The target was the flagellar assembly factor FliW, from an unclassified member of the Cyanobacteriota: MSILLMGKVTLETSRFGVVEIEENSVLSFYKPILGFERLNRFTLLDHQPDSPFKWLQSIEDGELAFVVTHPGLFGIHYEFEIPDAAVEALDIQDVAEVLVLSLVTIPEQDPSQMTANLTAPIVINQRNYRAMQLVLDSDKYGLKTPLLGHLEVLSGEAGEAGEVDEVEEG

The starting design was an 84-residue minibinder: MSEEERKREEAKAMIRIMYRMRPNFSDDERRFLEELEEEAERNAGAYEVVVEFFGHMLLRMLFPDYEFDLSEVARMLERVRRRR

The predicted pose of the binder on its target:
């Protein structure tokens, strides 16, 4: 029975040591993450239960993993249209299949400067594990949107958009 | 919205996230979270303590060997209480 013969992949990672993952859950990137164009296969790791974060771990380079989150967990209103070309490339047939994650930057152990890149979300079709980094055509969202509350930064002086409780009028 | 009102709303949001993270907290940290929530309802100045504690908890979720001194955060809260 093919269902009972699910393969496992063992990864040597710099951050998590040796990790075993289900082969059929590996993400295939149809448009790469900018700056990492040679890496097209990743897996999502839940290292801690109930964490707002996941790790987007390269299976091709065990030293590379990105922190990702769903901005809505931090109260950020994040809505955009997926272009027809991306819908086609990812074979999206139902919006319920789609998982959207944003790359998070954490300057060396300073959580007060933790930001999310809302201009280029990672779009994942959970049915077929196709993914891409989708560069949005809107100026509503910022490259370095703060995840933690700093009223001076959140009031828009940094040129960021899509911040919780301050700019989501209408 | 006034600055105080925004701080209270943001503090509430951060506290809600921390309640979801609670299985990863020690008993002392859980009790502190409850104390912090109570103060944040009454005192916009508690916002800085909420940001500080939340940041420590987020770092520990990402880096399990990360450590911080809870007593230092508790002292921050006591200073906030005495100012208001």
């Amino acid at each position: 029975m093919s269902i009972l013969l699910m393969g496992k992949v063992t990864l040597e990672t710099s951050r998590f040591g040796v990790v075993e993952i289900e082969e059929n859950s590996v993400l295939s990137f149809y448009k790469p993450i900018l700056g990492f164009e040679r890496l097209n296969r990743f897996t999502l790791l839940d290292h801690q239960p109930d964490s707002p974060f996941k790790w987007l771990q390269s299976i091709e380079d065990g030293e590379l993993a990105f922190v990702v989150t769903h901005p809505g967990l931090f109260g950020i209103h994040y809505e955009f249209e997926i272009p027809d070309a991306a819908v086609e490339a990812l074979d999206i047939q139902d919006v319920a299949e789609v998982l959207v994650l944003s790359l998070v930057t954490i300057p060396e152990q300073d959580p007060s400067q933790m930001t999310a890149n809302l201009t280029a979300p990672i779009v994942i079709n959970q049915r077929n594990y196709r993914a891409m980094q989708l560069v949005l055509d809107s100026d509503k969202y910022g490259l370095k949107t703060p995840l933690l509350g700093h009223l001076e930064v959140l009031s828009g002086e940094a040129g960021e958009a899509g911040e919780v409780d301050e700019v989501e009028e209408g | 919205m006034s600055e105080e009102e925004r701080k209270r709303e943001e503090a509430k949001a951060m506290i809600r996230i921390m309640y979801r993270m609670r299985p990863n907290f020690s008993d002392d940290e859980r009790r502190f979270l409850e104390e912090l929530e109570e103060e944040a309802e009454r005192n916009a100045g508690a916002y800085e303590v909420v940001v500080e504690f939340f940041g420590h908890m987020l770092l520990r979720m990402l880096f399990p060997d990360y450590e911080f001194d809870l007593s230092e955060v508790a002292r921050m809260l006591e200073r906030v209480r005495r100012r208001r």

The site on FliW consisted mostly of loops, around a hydrophobic patch that included F53, W55, V67 and I106. The binder laid its third helix across this patch, while its first helix reached the target's P49 and P52 at one end and L151 at the other. All the structures and binding effects described here were computed, and none was measured. Each variant was built on the best design so far, the working design, and compared with it.

The first swap was E10M, in the binder's first helix, where the glutamate only grazed the target's G149, H150 and L151. It was predicted to be neutral and was not kept. The methionine settled against G149 and L151 and the binder shifted, but the added nonpolar contact brought no net gain.

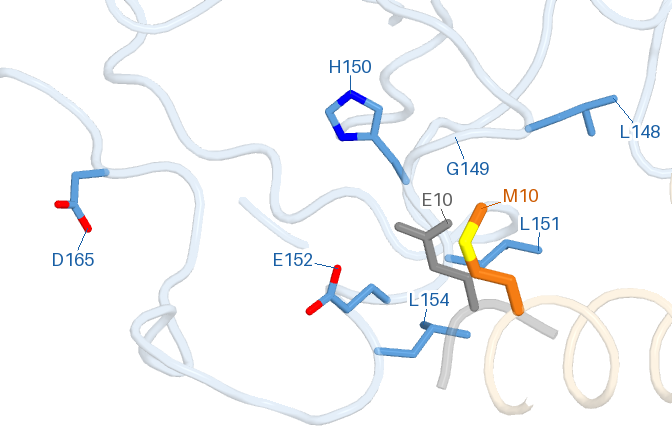
E10M near the target's G149, H150 and L151, with the old side chain in gray, the new one in orange and target residues in blue. In every panel, a dashed line is a polar contact in that particular model; the text follows the consensus of the predictions, so the two can differ.

The next variant combined E10L with Y47N and L62Y in the third helix and Y66T in the loop after it. The binder's Y47 had rested on G149, and L62 on F53, W55, V67 and I106, while E10 and Y66 had only brushed the target. The combination ranked worse, with no reliable binding pose. A bulky tyrosine may have fitted poorly into the hydrophobic patch, though any of the swaps could have contributed.

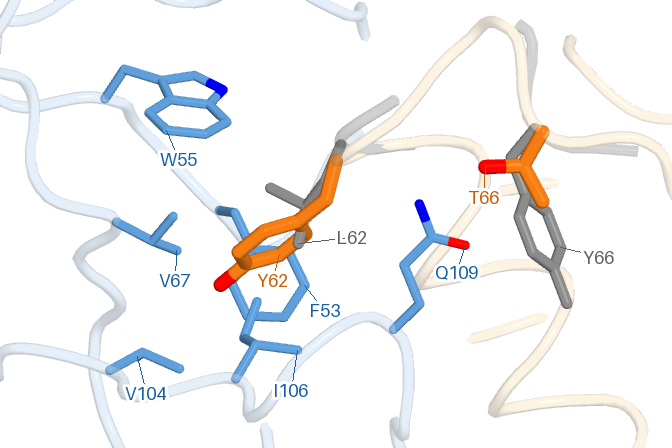
L62Y and Y66T laid onto the earlier pose, near the target's F53, W55, V67, I106 and Q109.

N24H and L62K came next. The binder's N24 had hydrogen-bonded to the backbone of the target's P49, and L62 had sat in the hydrophobic patch. This pair was predicted to destabilize the complex, and the binder could not be placed with confidence. Burying a charge among nonpolar side chains is costly, which made the lysine the likelier cause.

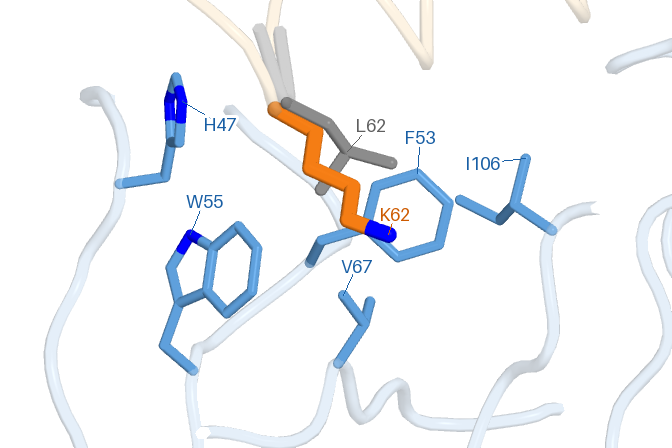
L62K beside the target's F53, W55, V67 and I106.

E10K and Y47M together replaced the lightly touching glutamate and the tyrosine that lay on the target's G149. The variant ranked about level with the working design, which stayed in place. The lysine merely skimmed L151, the methionine found no lasting partner, and in the shifted pose the binder's L59 left the target's Q109. Those lost contacts apparently mattered little.

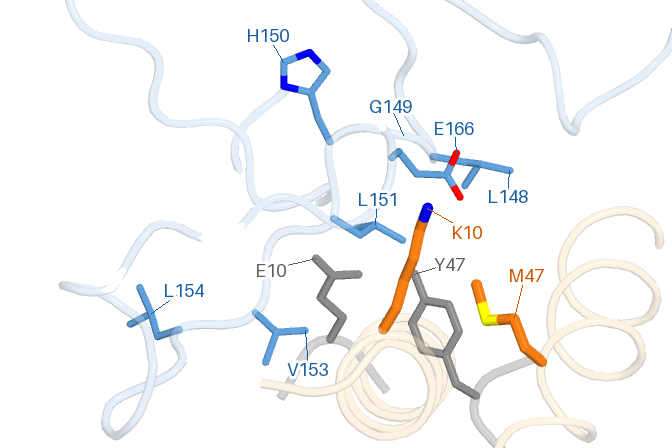
E10K and Y47M near the target's L148 to L151.

I17V and M21Q both lay in the first helix, where I17 had lightly touched the target's L73 and F74, and M21 had packed against P52. The result scored below the working design and gave no dependable pose. One swap shortened a nonpolar side chain and the other made one polar, so together they may have thinned the helix's hydrophobic face.

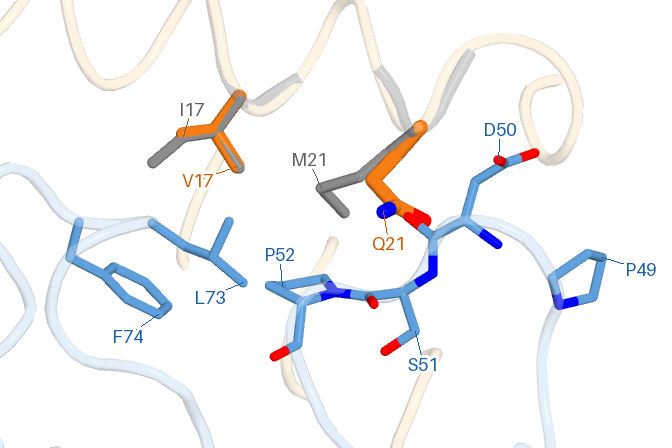
I17V and M21Q laid onto the earlier pose, near the target's P52, L73 and F74.

Another variant carried M21E, N24I, M61N and L62W. The old residues had met the target at P52, at the backbone of P49, at Q48 and S51, and in the hydrophobic patch, respectively. The set was predicted to be deleterious, and its placement was uncertain. It made both methionines polar, removed a hydrogen-bonding group and enlarged residue 62, so no single cause could be picked out.

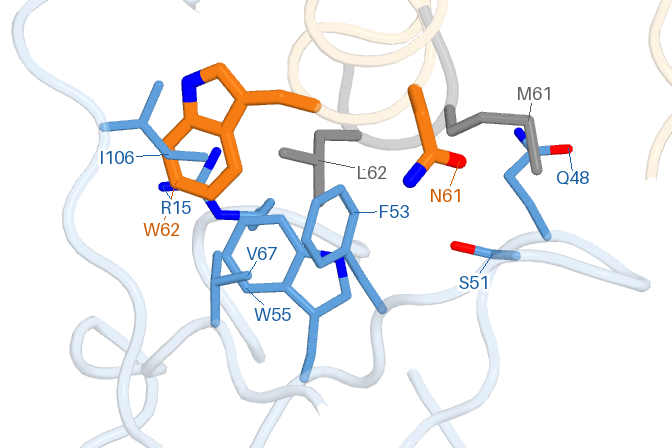
L62W and M61N laid onto the earlier pose, near the target's Q48, S51, F53, W55 and V67.

L58F changed a third-helix leucine that lay against the target's F53 and M114. On its own, this swap was predicted to be harmful. No trustworthy pose emerged, perhaps because the space had no room for a rigid aromatic ring.

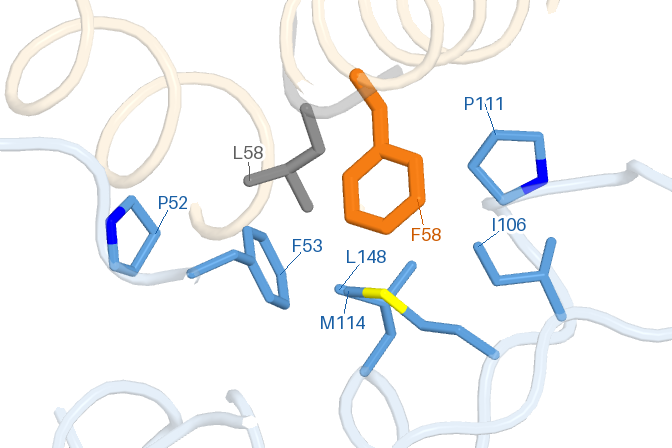
L58F among the target's P52, F53, M114 and L148.

E10Q was then paired with E52K. The binder's E10 had been at the fringe of G149 to L151, and E52, in the third helix, had no consistent target contact. The pair ranked far better and became the working design. K52 formed a salt bridge with the target's D110, while Q10 only grazed G149 and L151. The binder shifted, bringing its A13 onto L151 and H56 onto P111, and taking L59 off Q109. Reversing a charge near an acidic loop was a plausible explanation, although neither swap was tested alone.

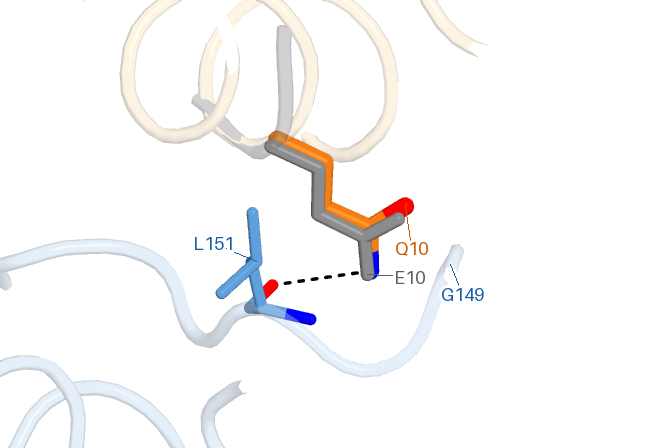
E10Q near the target's G149 and L151, with the old binder laid onto the new pose.

M61Q altered the end of the third helix, where the methionine now leaned on the target's S51. It scored below the working design. The glutamine still touched S51, and the binder's Q10 gained contact with G149, so the contacts did not explain the drop.

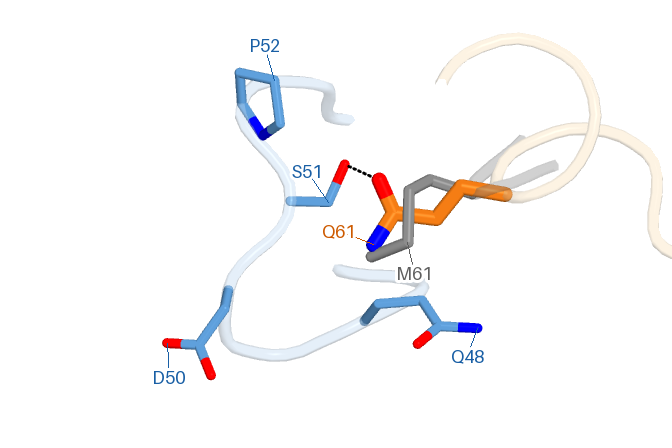
M61Q beside the target's Q48, D50, S51 and P52.

L58A trimmed the leucine that by then touched the target's P52, F53, M114 and L148. The swap was predicted to be harmless, though it was not carried forward. Alanine retained only F53, but the binder repositioned: its M14 and I17 moved from L151 to L148 and P52, and Q10 settled on L151. That rearrangement may have compensated, suggesting that position 58 could absorb a gap more easily than extra bulk.

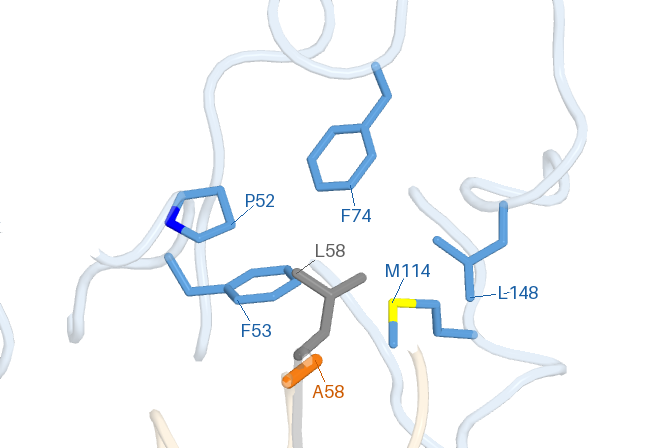
L58A among the target's P52, F53, F74, M114 and L148.

V51K replaced a third-helix valine that rested on the target's L148. It was predicted to be beneficial and joined the working design. The lysine kept L148 and also reached S112. No salt bridge appeared, so the gain probably came from its long carbon chain spanning more surface, perhaps aided by positive charge facing an acidic target.

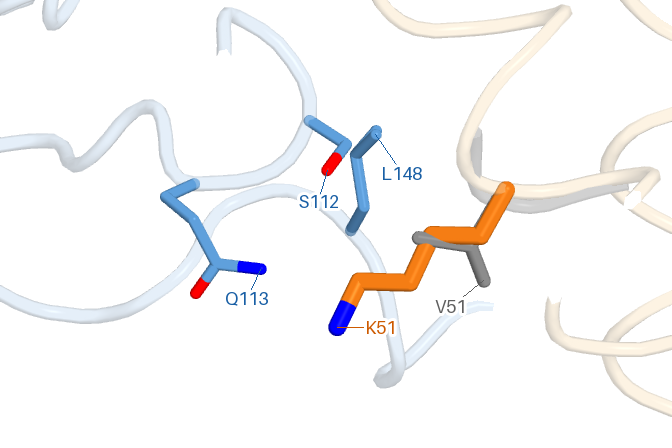
V51K beside the target's S112, Q113 and L148.

Q10R, K52E, L62W and F63Q were tried together. At this stage the binder's Q10 hydrogen-bonded to the backbone of G149, K52 paired with D110, L62 touched F53, W55 and V67, and the loop residue F63 lay against R15 and W55. The variant ranked far worse and had no credible pose. Restoring a negative charge near D110 and crowding the patch with tryptophan were both plausible causes, but the other swaps could also have hurt.

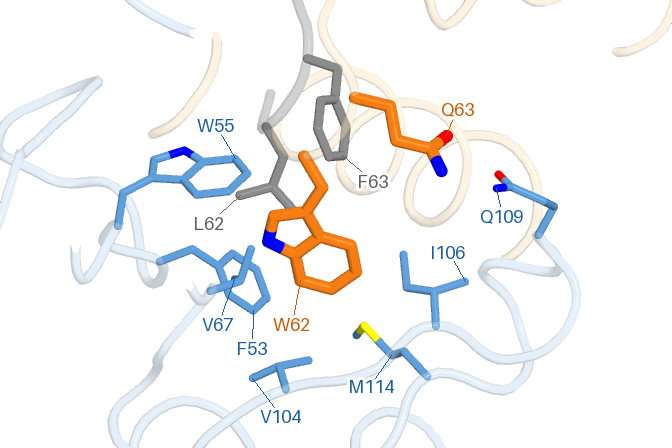
L62W and F63Q near the target's F53, W55, V67 and I106.

F54M lay in the middle of the third helix, where the phenylalanine had by now lost the target's F74 and packed only on L148. This single swap was predicted to stabilize the complex by a large margin, and it was kept. Methionine reached both F74 and L148. In the first helix, Q10 gained L151 and M14 gained L148 and G149, while A13 and I17 left L151. A flexible chain probably fitted between the target's side chains better than the ring had, letting the neighboring helix settle too.

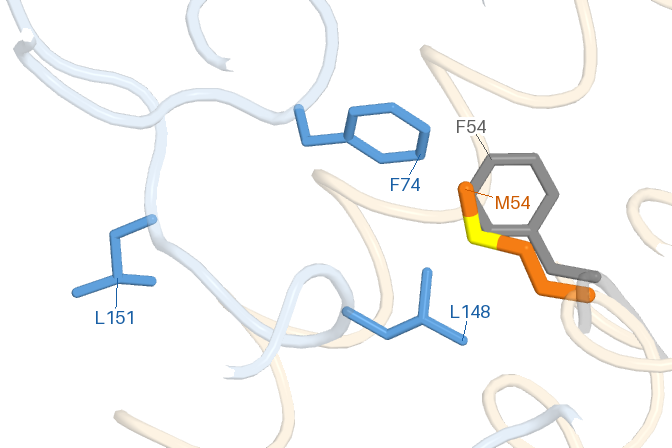
F54M with the target's F74, L148 and L151.

M61L exchanged a methionine that now touched both S51 and P52 of the target. The outcome was predicted to be deleterious. Leucine held only S51, and the binder's Q10 and M14 no longer packed on G149. Since polar glutamine and branched leucine had both fallen short, this position seemed to need length and nonpolar character together.

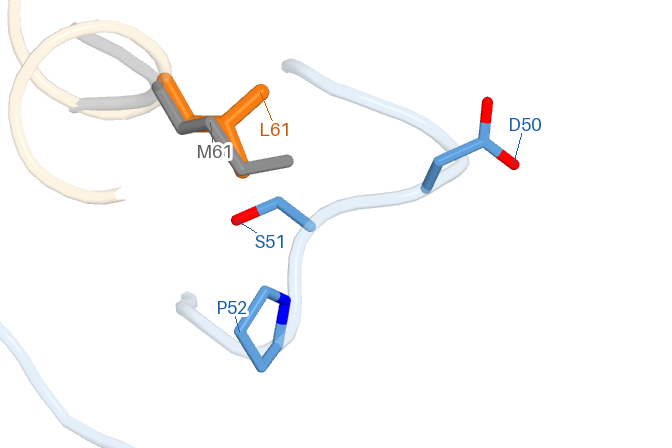
M61L beside the target's D50, S51 and P52.

R16K and K51Q were made as a pair. The binder's R16, in the first helix, had formed a salt bridge with the target's E152, and K51 had lain on S112 and L148. The variant scored below the working design. K16 made no persistent contact, whereas Q51 kept both partners and added a hydrogen bond to the L148 backbone, and the binder's L58 gained L148. The lost salt bridge was the likelier cause, though removing the charge at 51 may also have counted.

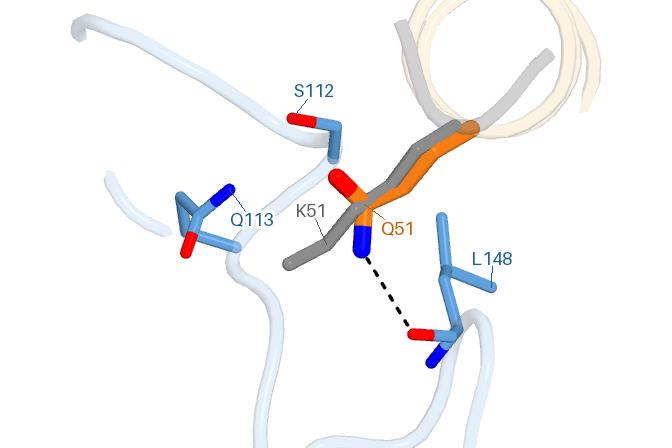
K51Q beside the target's S112, Q113 and L148.

M54L changed the methionine that bridged the target's F74 and L148. It was predicted to destabilize the complex. Leucine touched only L148, and the binder's Q10 lost its hydrogen bond to G149. The shorter, branched side chain apparently could not reach F74, so hydrophobicity alone was not enough.

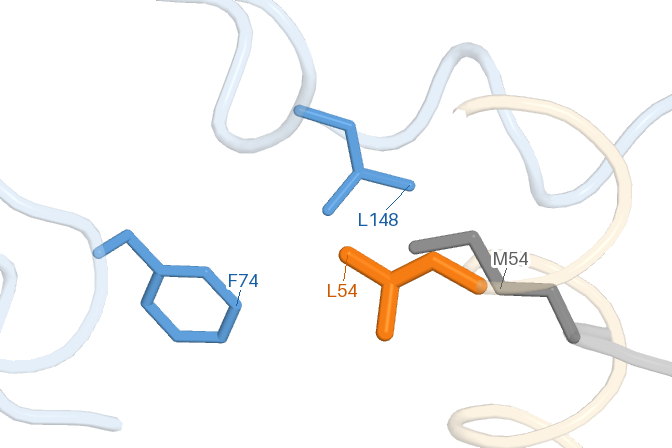
M54L with the target's F74 and L148.

R6L, P23S, N24H and M54Q formed the next variant. The binder's R6 had been just within reach of L151, P23 of D50, and N24 of Q48 and D50, while M54 packed on F74 and L148. Overall the set was predicted to be neutral and was not adopted. L6 packed on L151, S23 remained marginal, and H24 lay against Q48 and P49, hydrogen-bonding to the P49 backbone. Q54 lost F74, although the binder's L58 picked up L148. The gains may have offset a cost at position 54.

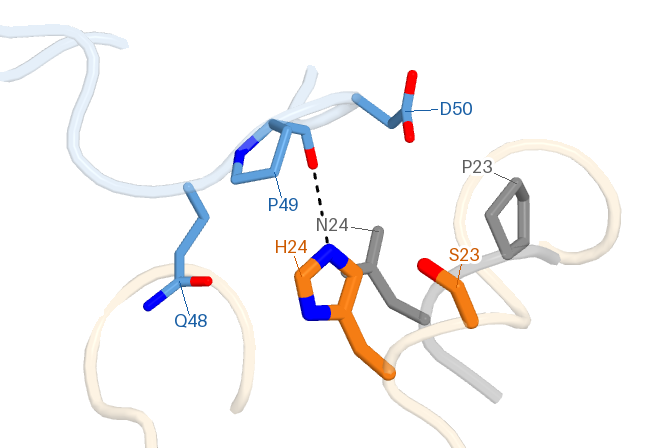
N24H and P23S beside the target's Q48, P49 and D50.

A13S, M21I, N24H and F63Y were also combined. The binder's A13 had skimmed H150 to E152, M21 had packed on P52, N24 had brushed Q48 and D50, and F63 had rested on R15 and W55. This variant ranked better and became the working design. S13 hydrogen-bonded to the backbone of E152, and H24 packed on Q48 and P49 while hydrogen-bonding to both. I21 only grazed D50 to P52, and Y63 kept W55 but lost R15. The new hydrogen bonds at opposite ends of the site probably outweighed the lost packing, though no swap was isolated.

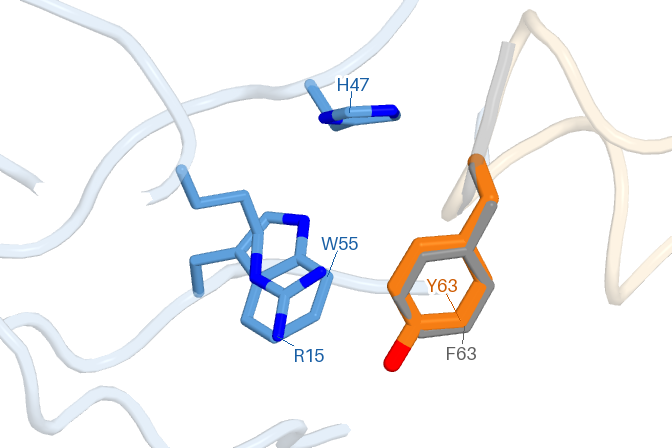
F63Y near the target's R15, H47 and W55.

That design was the best overall. It carried E10Q, A13S, M21I, N24H, V51K, E52K, F54M and F63Y, ranked far better than the start, and had a confidently predicted interface.

Its sequence was: MSEEERKREQAKSMIRIMYRIRPHFSDDERRFLEELEEEAERNAGAYEVVKKFMGHMLLRMLYPDYEFDLSEVARMLERVRRRR

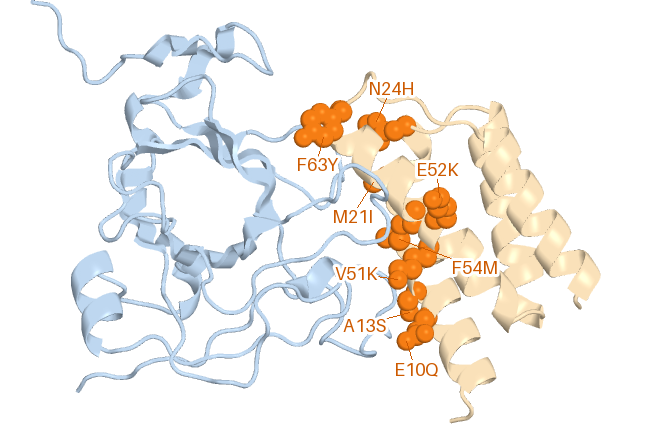
The final complex, with the target in pale blue, the binder in pale orange and the side chains that differ from the start as orange spheres.

For this target, the predictions favored a nonpolar core of carefully sized side chains on the binder's third helix. Methionine suited position 54, between the target's F74 and L148, and position 61, beside S51. Leucine suited position 62, against F53, W55 and V67, and position 58, where alanine was also tolerated.

Around that core, they favored long, positively charged side chains: K51 over the target's S112 and L148, K52 at D110 and R16 at E152. The best design also placed hydrogen-bonding residues along the target's loops, with Q10 at G149, S13 at E152 and H24 at Q48 and P49. Apart from K51, the evidence for these outer positions came from combined swaps.

The predictions argued against phenylalanine at 54 or 58, leucine at 54 or 61, and glutamine at 61. Less directly, they disfavored an acidic residue at 52, lysine in place of R16, and a charged or bulky aromatic side chain at 62.